The target was mitochondrial thioredoxin, a small redox protein that reduces disulfides through a pair of cysteines. Its binding site comprised the tryptophan-bearing loop beside those cysteines and an adjoining surface of loops and helix.

Target sequence: MALRPLTRLLQASASVARLHRPPLASPHLLSARQAAPFSTSRVLRFSFNVQDEEDFKDRVLNNTKPVIVDFHATWCGPCKVLAPRLDKVISAKNGDVELAKVDIDNLQEIAMQYDVRAVPTVVGLKDGKVVDTFMGVVDEDILEVFVEKLST

Starting binder, a 90-residue helical minibinder: RDRLRFRVRIFLDSFYVDFTEALEEMGGDPEKPEEIAEFFVERAEEAAELFRELLESEDFDEEEFLRRMREFFERRNEGLDELIERLRRR

Folding the sequences together gives this model.
């Protein structure tokens, strides 16, 4: 009889702690509306929620600064873990890098343009071009390295 | 049609990523990864049944399907959080 659900998970386990196989290959993200550690006591000046495609063009593609794009969804648990880490690392850059939050349920076309395959997916842009991307939750040390690539 | 395929792909791939990340968090104790795997197998079986029921419906509604899948993920997240908290106390 079918062991299909277990077989799928065993295939996943073979990748062990990494985002590799075809269903794993590629991108990840976070929800901005979850209670980031700072959501009620301070406003992050260097992050914003993308409103529509025009807003994305103006504030992300045409930005003179590097922009990190956080593709997320409200139903994404890991997105809630990644958001405060991103907010913290971006705040430490004092405006040298901006954080754009894109809800893939609302801005599906943008997510499709960047071939987002899972949430969270984070894309680093400089001069409107993708510099680097990652999928899933990563530690702050890895985030700092990721952001550093954009700042230099 | 491409939009539905895109959203379904994201749900499925995110389910898999969530599993691998949960395994990473519980590494070191072989018993804990096995409990995580059992949790996700049961959730995968539930997801497969939900998917089948919605696709076999005479009144297939794309938005209702996506709403039901989102609710499924949200409930799974709550169960996973509880499981992880329990495992951390051991």
């Amino acid at each position: 009889m079918a062991l299909r659900p277990l077989t799928r998970l065993l295939q996943a386990s073979a990748s062990v702690a990494r985002l590799h196989r075809p269903p794993l290959a590629s991108p990840h993200l976070l929800s901005a509306r979850q209670a980031a550690p700072f959501s009620t006591s301070r406003v992050l000046r260097f992050s914003f929620n993308v409103q529509d495609e025009e807003d994305f063009k103006d504030r992300v593609l045409n930005n003179t600064k590097p922009v990190i794009v956080d593709f997320h969804a409200t139903w994404c648990g890991p997105c809630k873990v990644l958001a405060p880490r991103l907010d913290k690392v971006i705040s430490a850059k004092n405006g040298d890098v901006e954080l754009a939050k894109v809800d893939i349920d609302n801005l599906q076309e943008i997510a499709m343009q960047y071939d987002v395959r899972a949430v969270p997916t984070v894309v680093g842009l400089k001069d409107g071009k993708v510099v680097d991307t990652f999928m899933g939750v990563v530690d702050e040390d890895i985030l700092e390295v990721f952001v550093e690539k954009l700042s230099t | 049609r491409d939009r539905l395929r895109f959203r379904v792909r994201i749900f499925l791939d995110s389910f898999y990523v969530d599993f691998t990340e949960a395994l990473e968090e519980m590494g070191g104790d072989p018993e804990k990864p096995e409990e995580i795997a059992e949790f996700f197998v049961e959730r995968a079986e539930e997801a497969a049944e939900l998917f089948r029921e919605l696709l076999e419906s005479e009144d297939f509604d794309e938005e209702e399907f996506l709403r039901r899948m989102r609710e499924f993920f949200e409930r799974r997240n709550e169960g996973l959080d509880e499981l992880i908290e329990r495992l951390r106390r051991r």

Helix 1 of the binder lay across target Trp75, Pro78, Asp105, Gln108, Met112 and the loop from Val116 to Val119, while helix 3 also met Trp75. All structures, and all gains, losses and neutral effects described here, were computed rather than measured. Each mutant was compared with the parent, meaning the best design at that point.

The mutation I10L altered a helix 1 residue that touched target Trp75, Val116, Arg117 and Ala118. In the prediction it appeared beneficial to binding, and the mutant became the parent. Leu10 kept Trp75 and Ala118, gave up Val116 and Arg117, and reached Ile104 as the binder repositioned. Moving the side-chain branch one carbon outward may have suited this hydrophobic patch better.

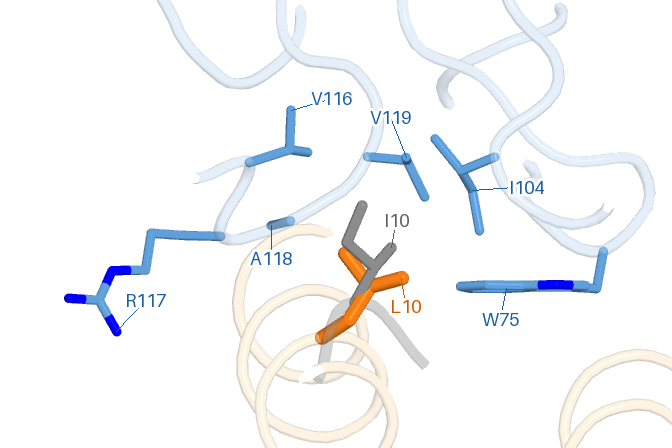
Binder mutation I10L, with the old side chain gray, the new one orange, and target residues including Trp75, Ile104 and Ala118 blue. Only one of the repeated predictions is pictured each time, with dashes for its possible hydrogen bonds; the text counts only contacts that most of the models share.

E74A shortened a helix 3 glutamate that rested against target Trp75. This mutant was predicted to bind far more loosely than the parent. Ala74 made no lasting contact, the binder moved, and its Arg9 no longer leaned on target Arg117. The glutamate's methylene groups had probably helped enclose the tryptophan ring, though its charge may also have mattered.

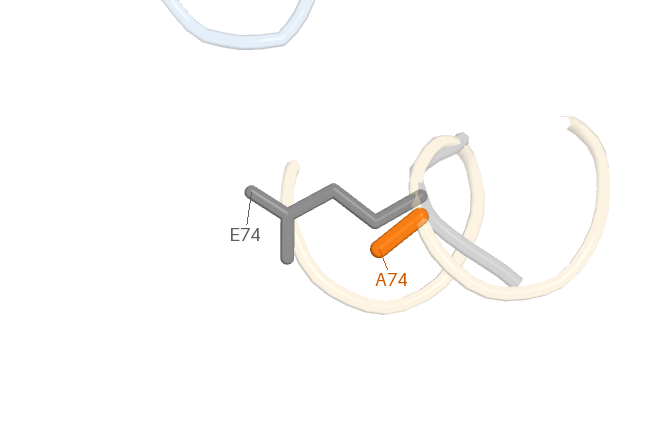
E74A, with the old binder overlaid on the new pose and no target residue near enough to draw.

F6W, L12A, D13E and E21Y were combined in helix 1. Phe6 had touched target Gln108, Ala111 and Met112, Leu12 had met Leu9, Asp13 had grazed Arg117 and Ala118, and Glu21 had contacted Val137 and hydrogen-bonded to its backbone. The computed affinity far exceeded that of the parent, and all four mutations were carried forward.

Trp6 kept the phenylalanine's partners, added target Ile104 and hydrogen-bonded to the Val116 backbone, which a phenyl ring cannot do. The longer Glu13 formed a salt bridge with target Arg117. Tyr21 lost the hydrogen bond but spread over the target's nonpolar Pro78, Val81 and Val137, while Ala12 still touched Leu9. The gain could not be assigned to any one mutation.

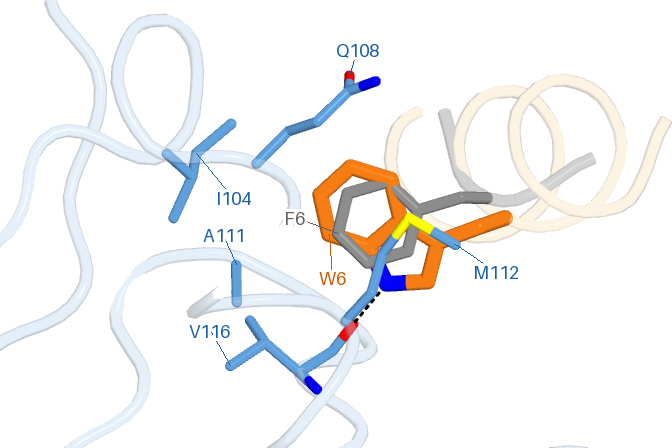
F6W among target Ile104, Gln108, Ala111, Met112 and Val116.

L10H, A44G, F51Q and F73M spanned the binder's three helices. Leu10 had sat against target Trp75, Ile104 and Ala118, Ala44 had brushed Leu6 and Leu10, Phe51 had brushed Leu9, and Phe73 had touched Trp75. The set was predicted to disfavor complex formation strongly. His10 retained the leucine's partners and hydrogen-bonded to the backbone of target Arg117 and Ala118, Met73 stayed on Trp75, and Gly44 and Gln51 lost contact. Burying a polar imidazole may have cost more than its bonds repaid, or the helix 2 mutations may have weakened the fold.

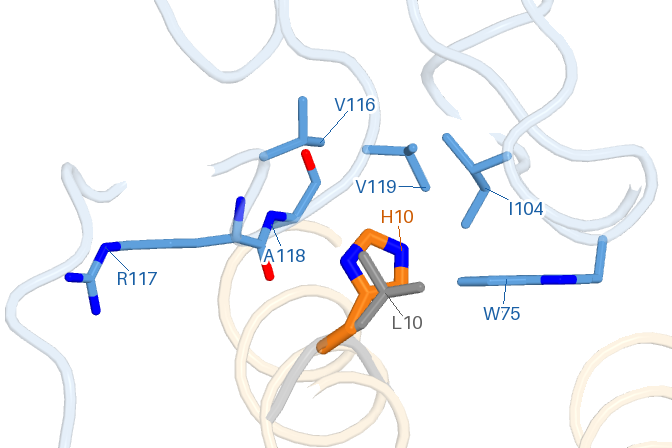
L10H beside target Trp75, Ile104 and Val116 to Val119, with the old binder overlaid on the new pose.

A48Q enlarged a helix 2 residue that touched target Leu6. It appeared inconsequential for predicted binding, and the parent was retained. Gln48 instead hydrogen-bonded to target Gln11, apparently exchanging one peripheral contact for another of similar value.

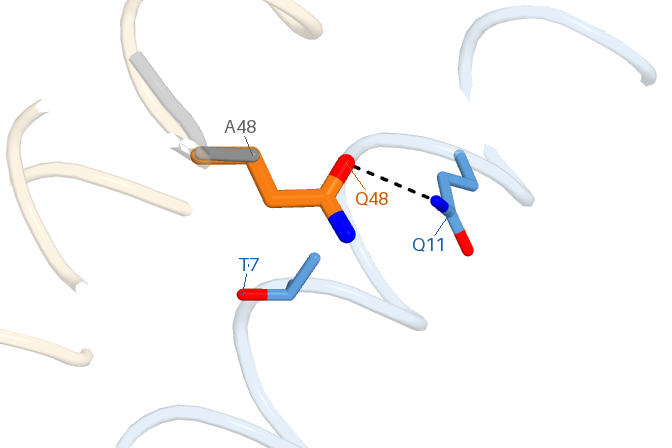
A48Q near target Thr7 and Gln11, with the old binder overlaid on the new pose.

R9K, A12Q, E13L and A47P were introduced together. Arg9 had lain against target Arg117 despite their like charges, Glu13 had formed a salt bridge with that arginine, Ala12 had touched Leu9, and Ala47 had grazed Leu6. The mutant was modelled as binding more loosely. Leu13 contacted target Arg117, Ala118 and Met135 but could not pair with the charge. Lys9 only skimmed Arg117, and Gln12 and Pro47 had no persistent partner. Both the missing salt bridge and a proline within helix 2 were plausible causes.

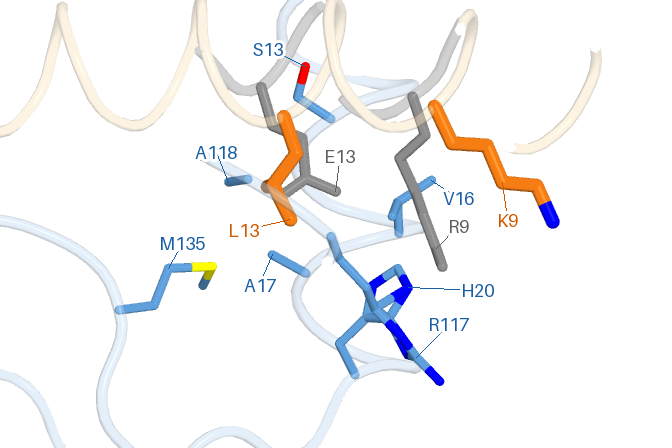
E13L and R9K, with target residues including Arg117, Ala118 and Met135.

In the mutant carrying F15Y, E45D, A48F and N77R, the first three mutations replaced residues touching target Leu10, Leu3 and Leu6, respectively. Asn77, in helix 3, had hydrogen-bonded to the backbone of target Trp75. The expected affinity trailed the parent's by a wide margin. Tyr15 and Phe48 lost contact, and Asp45 paired with target Arg8. Arg77 gave up the hydrogen bond and lay on target Gly77, close to Lys80, where repulsion between the positive charges may have contributed to the loss.

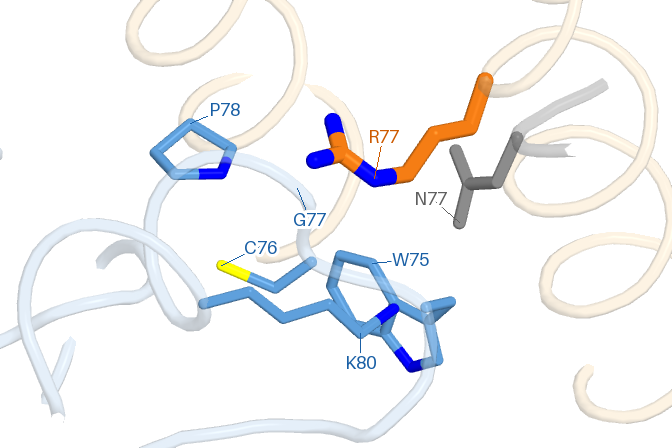
N77R beside target Trp75, Cys76, Gly77, Pro78 and Lys80.

R7W, E13T, F73Y and N77A altered helices 1 and 3. Arg7 had made a salt bridge to target Asp105 and a hydrogen bond to Gln108, Glu13 had paired with Arg117, and Phe73 and Asn77 had engaged Trp75. In the model, the combination disfavored complex formation. Trp7 lay against target Ile104, Asp105 and Gln108, still with a hydrogen bond to the last, and Tyr73 remained on Trp75. However, both salt bridges and the Asn77 hydrogen bond were gone, and the added nonpolar contact presumably did not compensate.

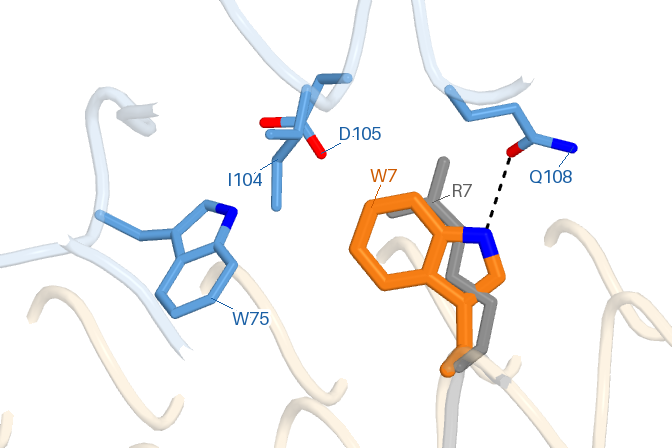
R7W with target Trp75, Ile104, Asp105 and Gln108.

E45L replaced the helix 2 glutamate that touched target Leu3. It appeared detrimental to predicted binding. Leu45 found no stable partner, and binder Phe15 parted from target Leu10 as the complex rearranged. A hydrophobic neighbor evidently did not guarantee that a hydrophobic replacement would stay beside it.

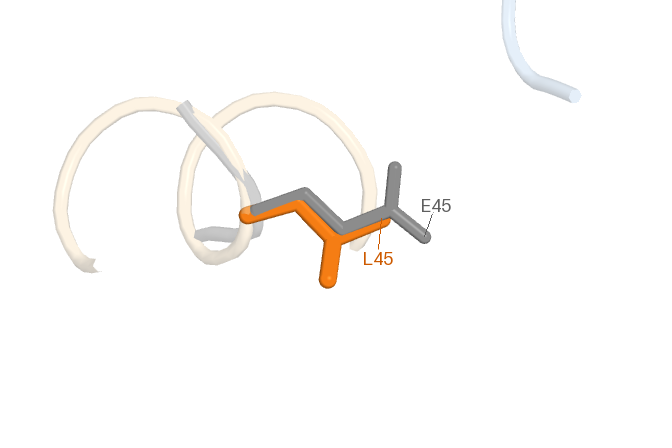
E45L, with the old binder overlaid on the new pose and no target residue within drawing range.

V41A trimmed a helix 2 residue that had no consistent contact with the target. The mutant was predicted to bind about as tightly as the parent, which was kept. Ala41 merely brushed target Ala14 and Arg18, suggesting that the position contributed little with either side chain.

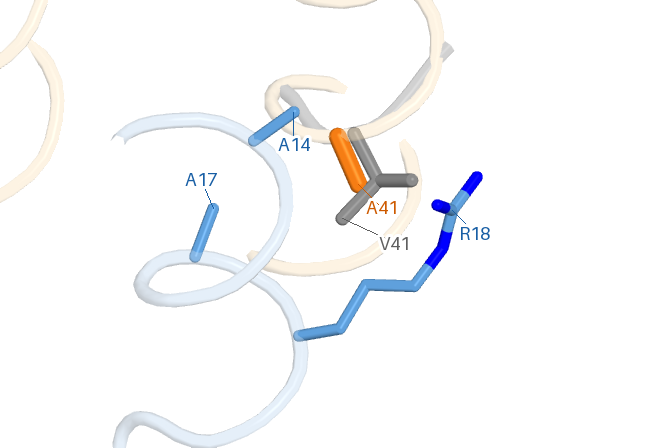
V41A near target Ala14, Ala17 and Arg18, with the old binder overlaid on the new pose.

E62S changed a helix 3 residue that had only grazed target Gln108. The computed affinity roughly equaled the parent's, and the mutation was not adopted. Ser62 lost that marginal contact, which was probably dispensable. Elsewhere, binder Phe15 moved from target Leu10 to Leu9, and binder Phe19 met target Leu6.

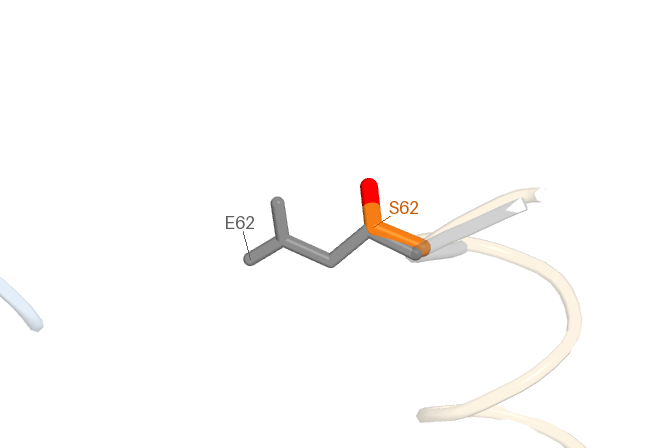
E62S, with the old binder overlaid on the new pose and no target residue close enough to show.

D18E, E62D, R70N and E74L were tested as a group. Asp18 had touched target Pro78, Glu62 had skimmed Gln108, and Arg70 and Glu74 had both rested on Trp75. The group was expected to disfavor complex formation strongly. Glu18 kept target Pro78, Asp62 lost contact, and both Asn70 and Leu74 still touched Trp75, with Asn70 hydrogen-bonding to it and to Asp105. Binder Trp6 did separate from target Ile104, but the contacts did not readily explain so large a loss. Touching Trp75 from positions 70 and 74 was apparently not sufficient.

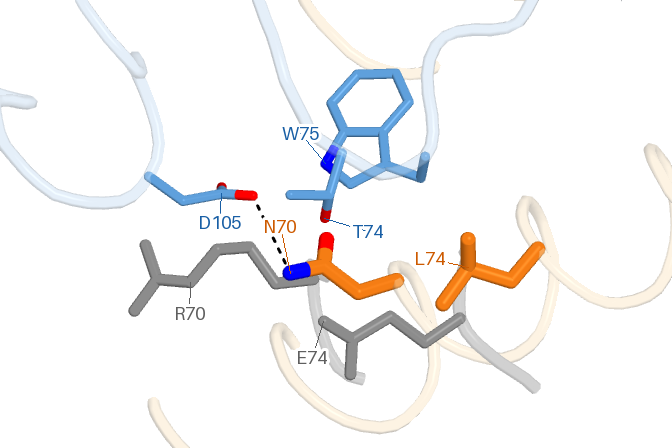
R70N and E74L with target Thr74, Trp75 and Asp105.

R43N replaced a helix 2 arginine with no regular partner on the target. In the prediction it appeared highly detrimental to binding. Asn43 likewise made no contact and the binder stayed in place, so the interface offered no explanation. Asparagine's low helix propensity or the lost positive charge may have been responsible.

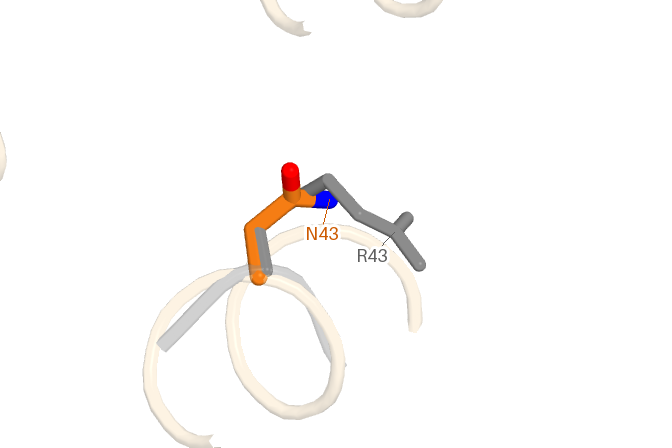
R43N, with the old binder overlaid on the new pose and no target residue near enough to appear.

E45I substituted a β-branched side chain for the glutamate adjoining target Leu3. This mutant was predicted to bind more loosely than the parent. Like Leu45, Ile45 held no contact, and binder Phe15 again left target Leu10. The agreement suggested that the glutamate's charge or reach helped position the target's N-terminal segment.

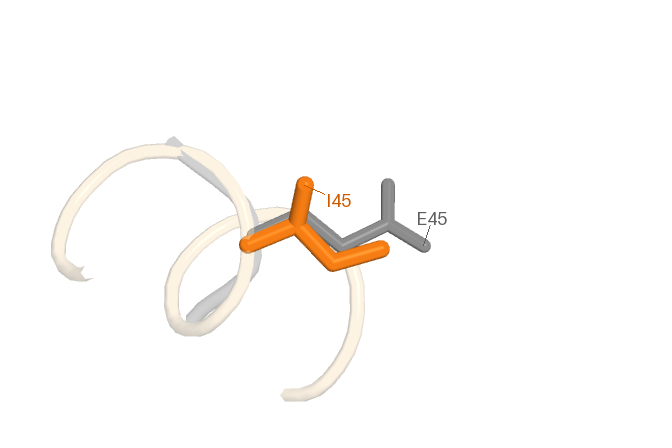
E45I, with the old binder overlaid on the new pose and no target residue in range.

R3H, A44W, E62V and F73W were made together. Arg3 had lain against target Gln108 and Met112, Ala44 had brushed Leu6 and Leu10, Glu62 had grazed Gln108, and Phe73 had touched Trp75. The modelled affinity fell far short of the parent's. His3 kept target Met112 and hydrogen-bonded to Glu109, Trp73 remained on Trp75, and Trp44 and Val62 had no lasting partners. Binder Arg7 fitted less closely against target Gln108, and binder Val17 left target Met135. The bulky tryptophans may have displaced the helices, although neither was tested alone.

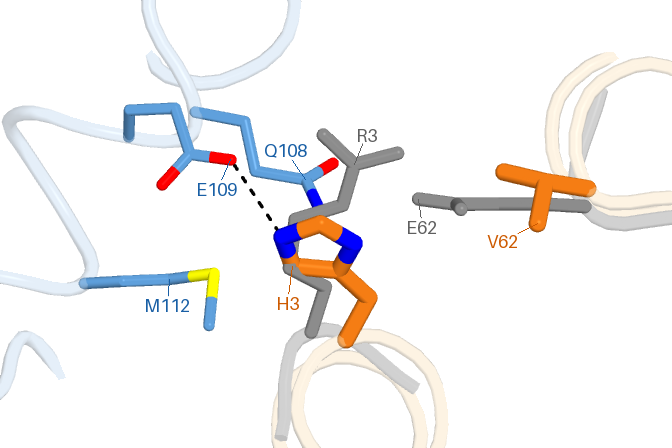
R3H and E62V with target Gln108, Glu109 and Met112, the old binder overlaid on the new pose.

E13A removed the helix 1 carboxylate paired with target Arg117. The mutation was predicted to disfavor complex formation. Ala13 touched only target Ala118, and binder Ser14 lost its contact with that residue, although the binder kept its overall position. Together with the leucine and threonine mutants, this single substitution supported the inference that the salt bridge was useful.

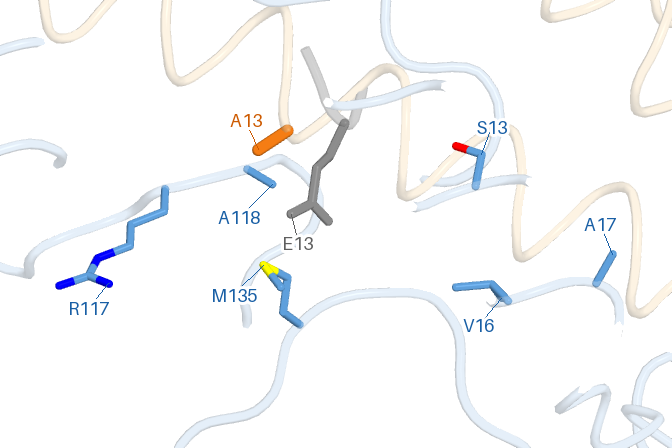
E13A, with target residues including Arg117, Ala118 and Met135.

The best design overall carried F6W, I10L, L12A, D13E and E21Y. It had a confidently modelled interface and was predicted to bind far better than the starting binder.

Final sequence: RDRLRWRVRLFAESFYVDFTYALEEMGGDPEKPEEIAEFFVERAEEAAELFRELLESEDFDEEEFLRRMREFFERRNEGLDELIERLRRR

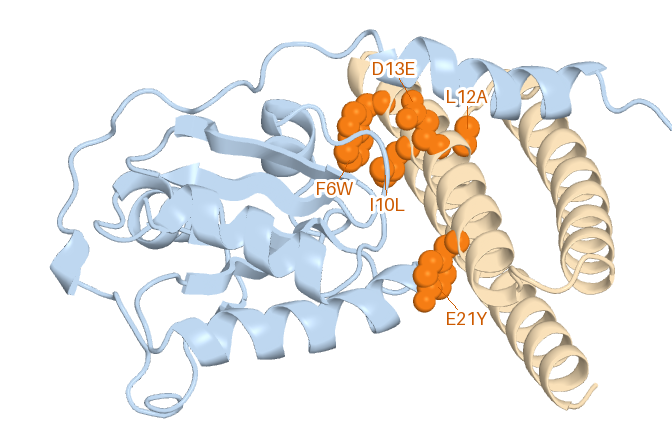
The final complex, with the target pale blue, the binder pale orange, and side chains differing from the start shown as orange spheres.

The predictions favored a binder whose first helix filled the target's nonpolar patches and matched the charges beside them. Leucine was preferred to isoleucine at binder position 10, against target Trp75, Ile104 and Ala118. Large aromatics with polar groups suited positions 6 and 21, with Trp6 near target Met112 and the Val116 backbone and Tyr21 over Pro78, Val81 and Val137, though these were only tested jointly. An acid at position 13 complemented target Arg117, and binder Arg7 complemented Asp105. Target Trp75 was surrounded by binder Phe11, Ser14, Arg70, Phe73 and Glu74, with Asn77 bonding to its backbone.

The predictions argued against alanine at binder positions 13 and 74, leucine or isoleucine at 45, and asparagine at 43, even though that position lay away from the interface. Histidine at 10, proline in helix 2 and a positive charge near target Lys80 were suspect only as parts of combinations. Positions 41, 48 and 62 tolerated the single mutations tried, and new hydrogen bonds alone were no reliable sign of tighter predicted binding.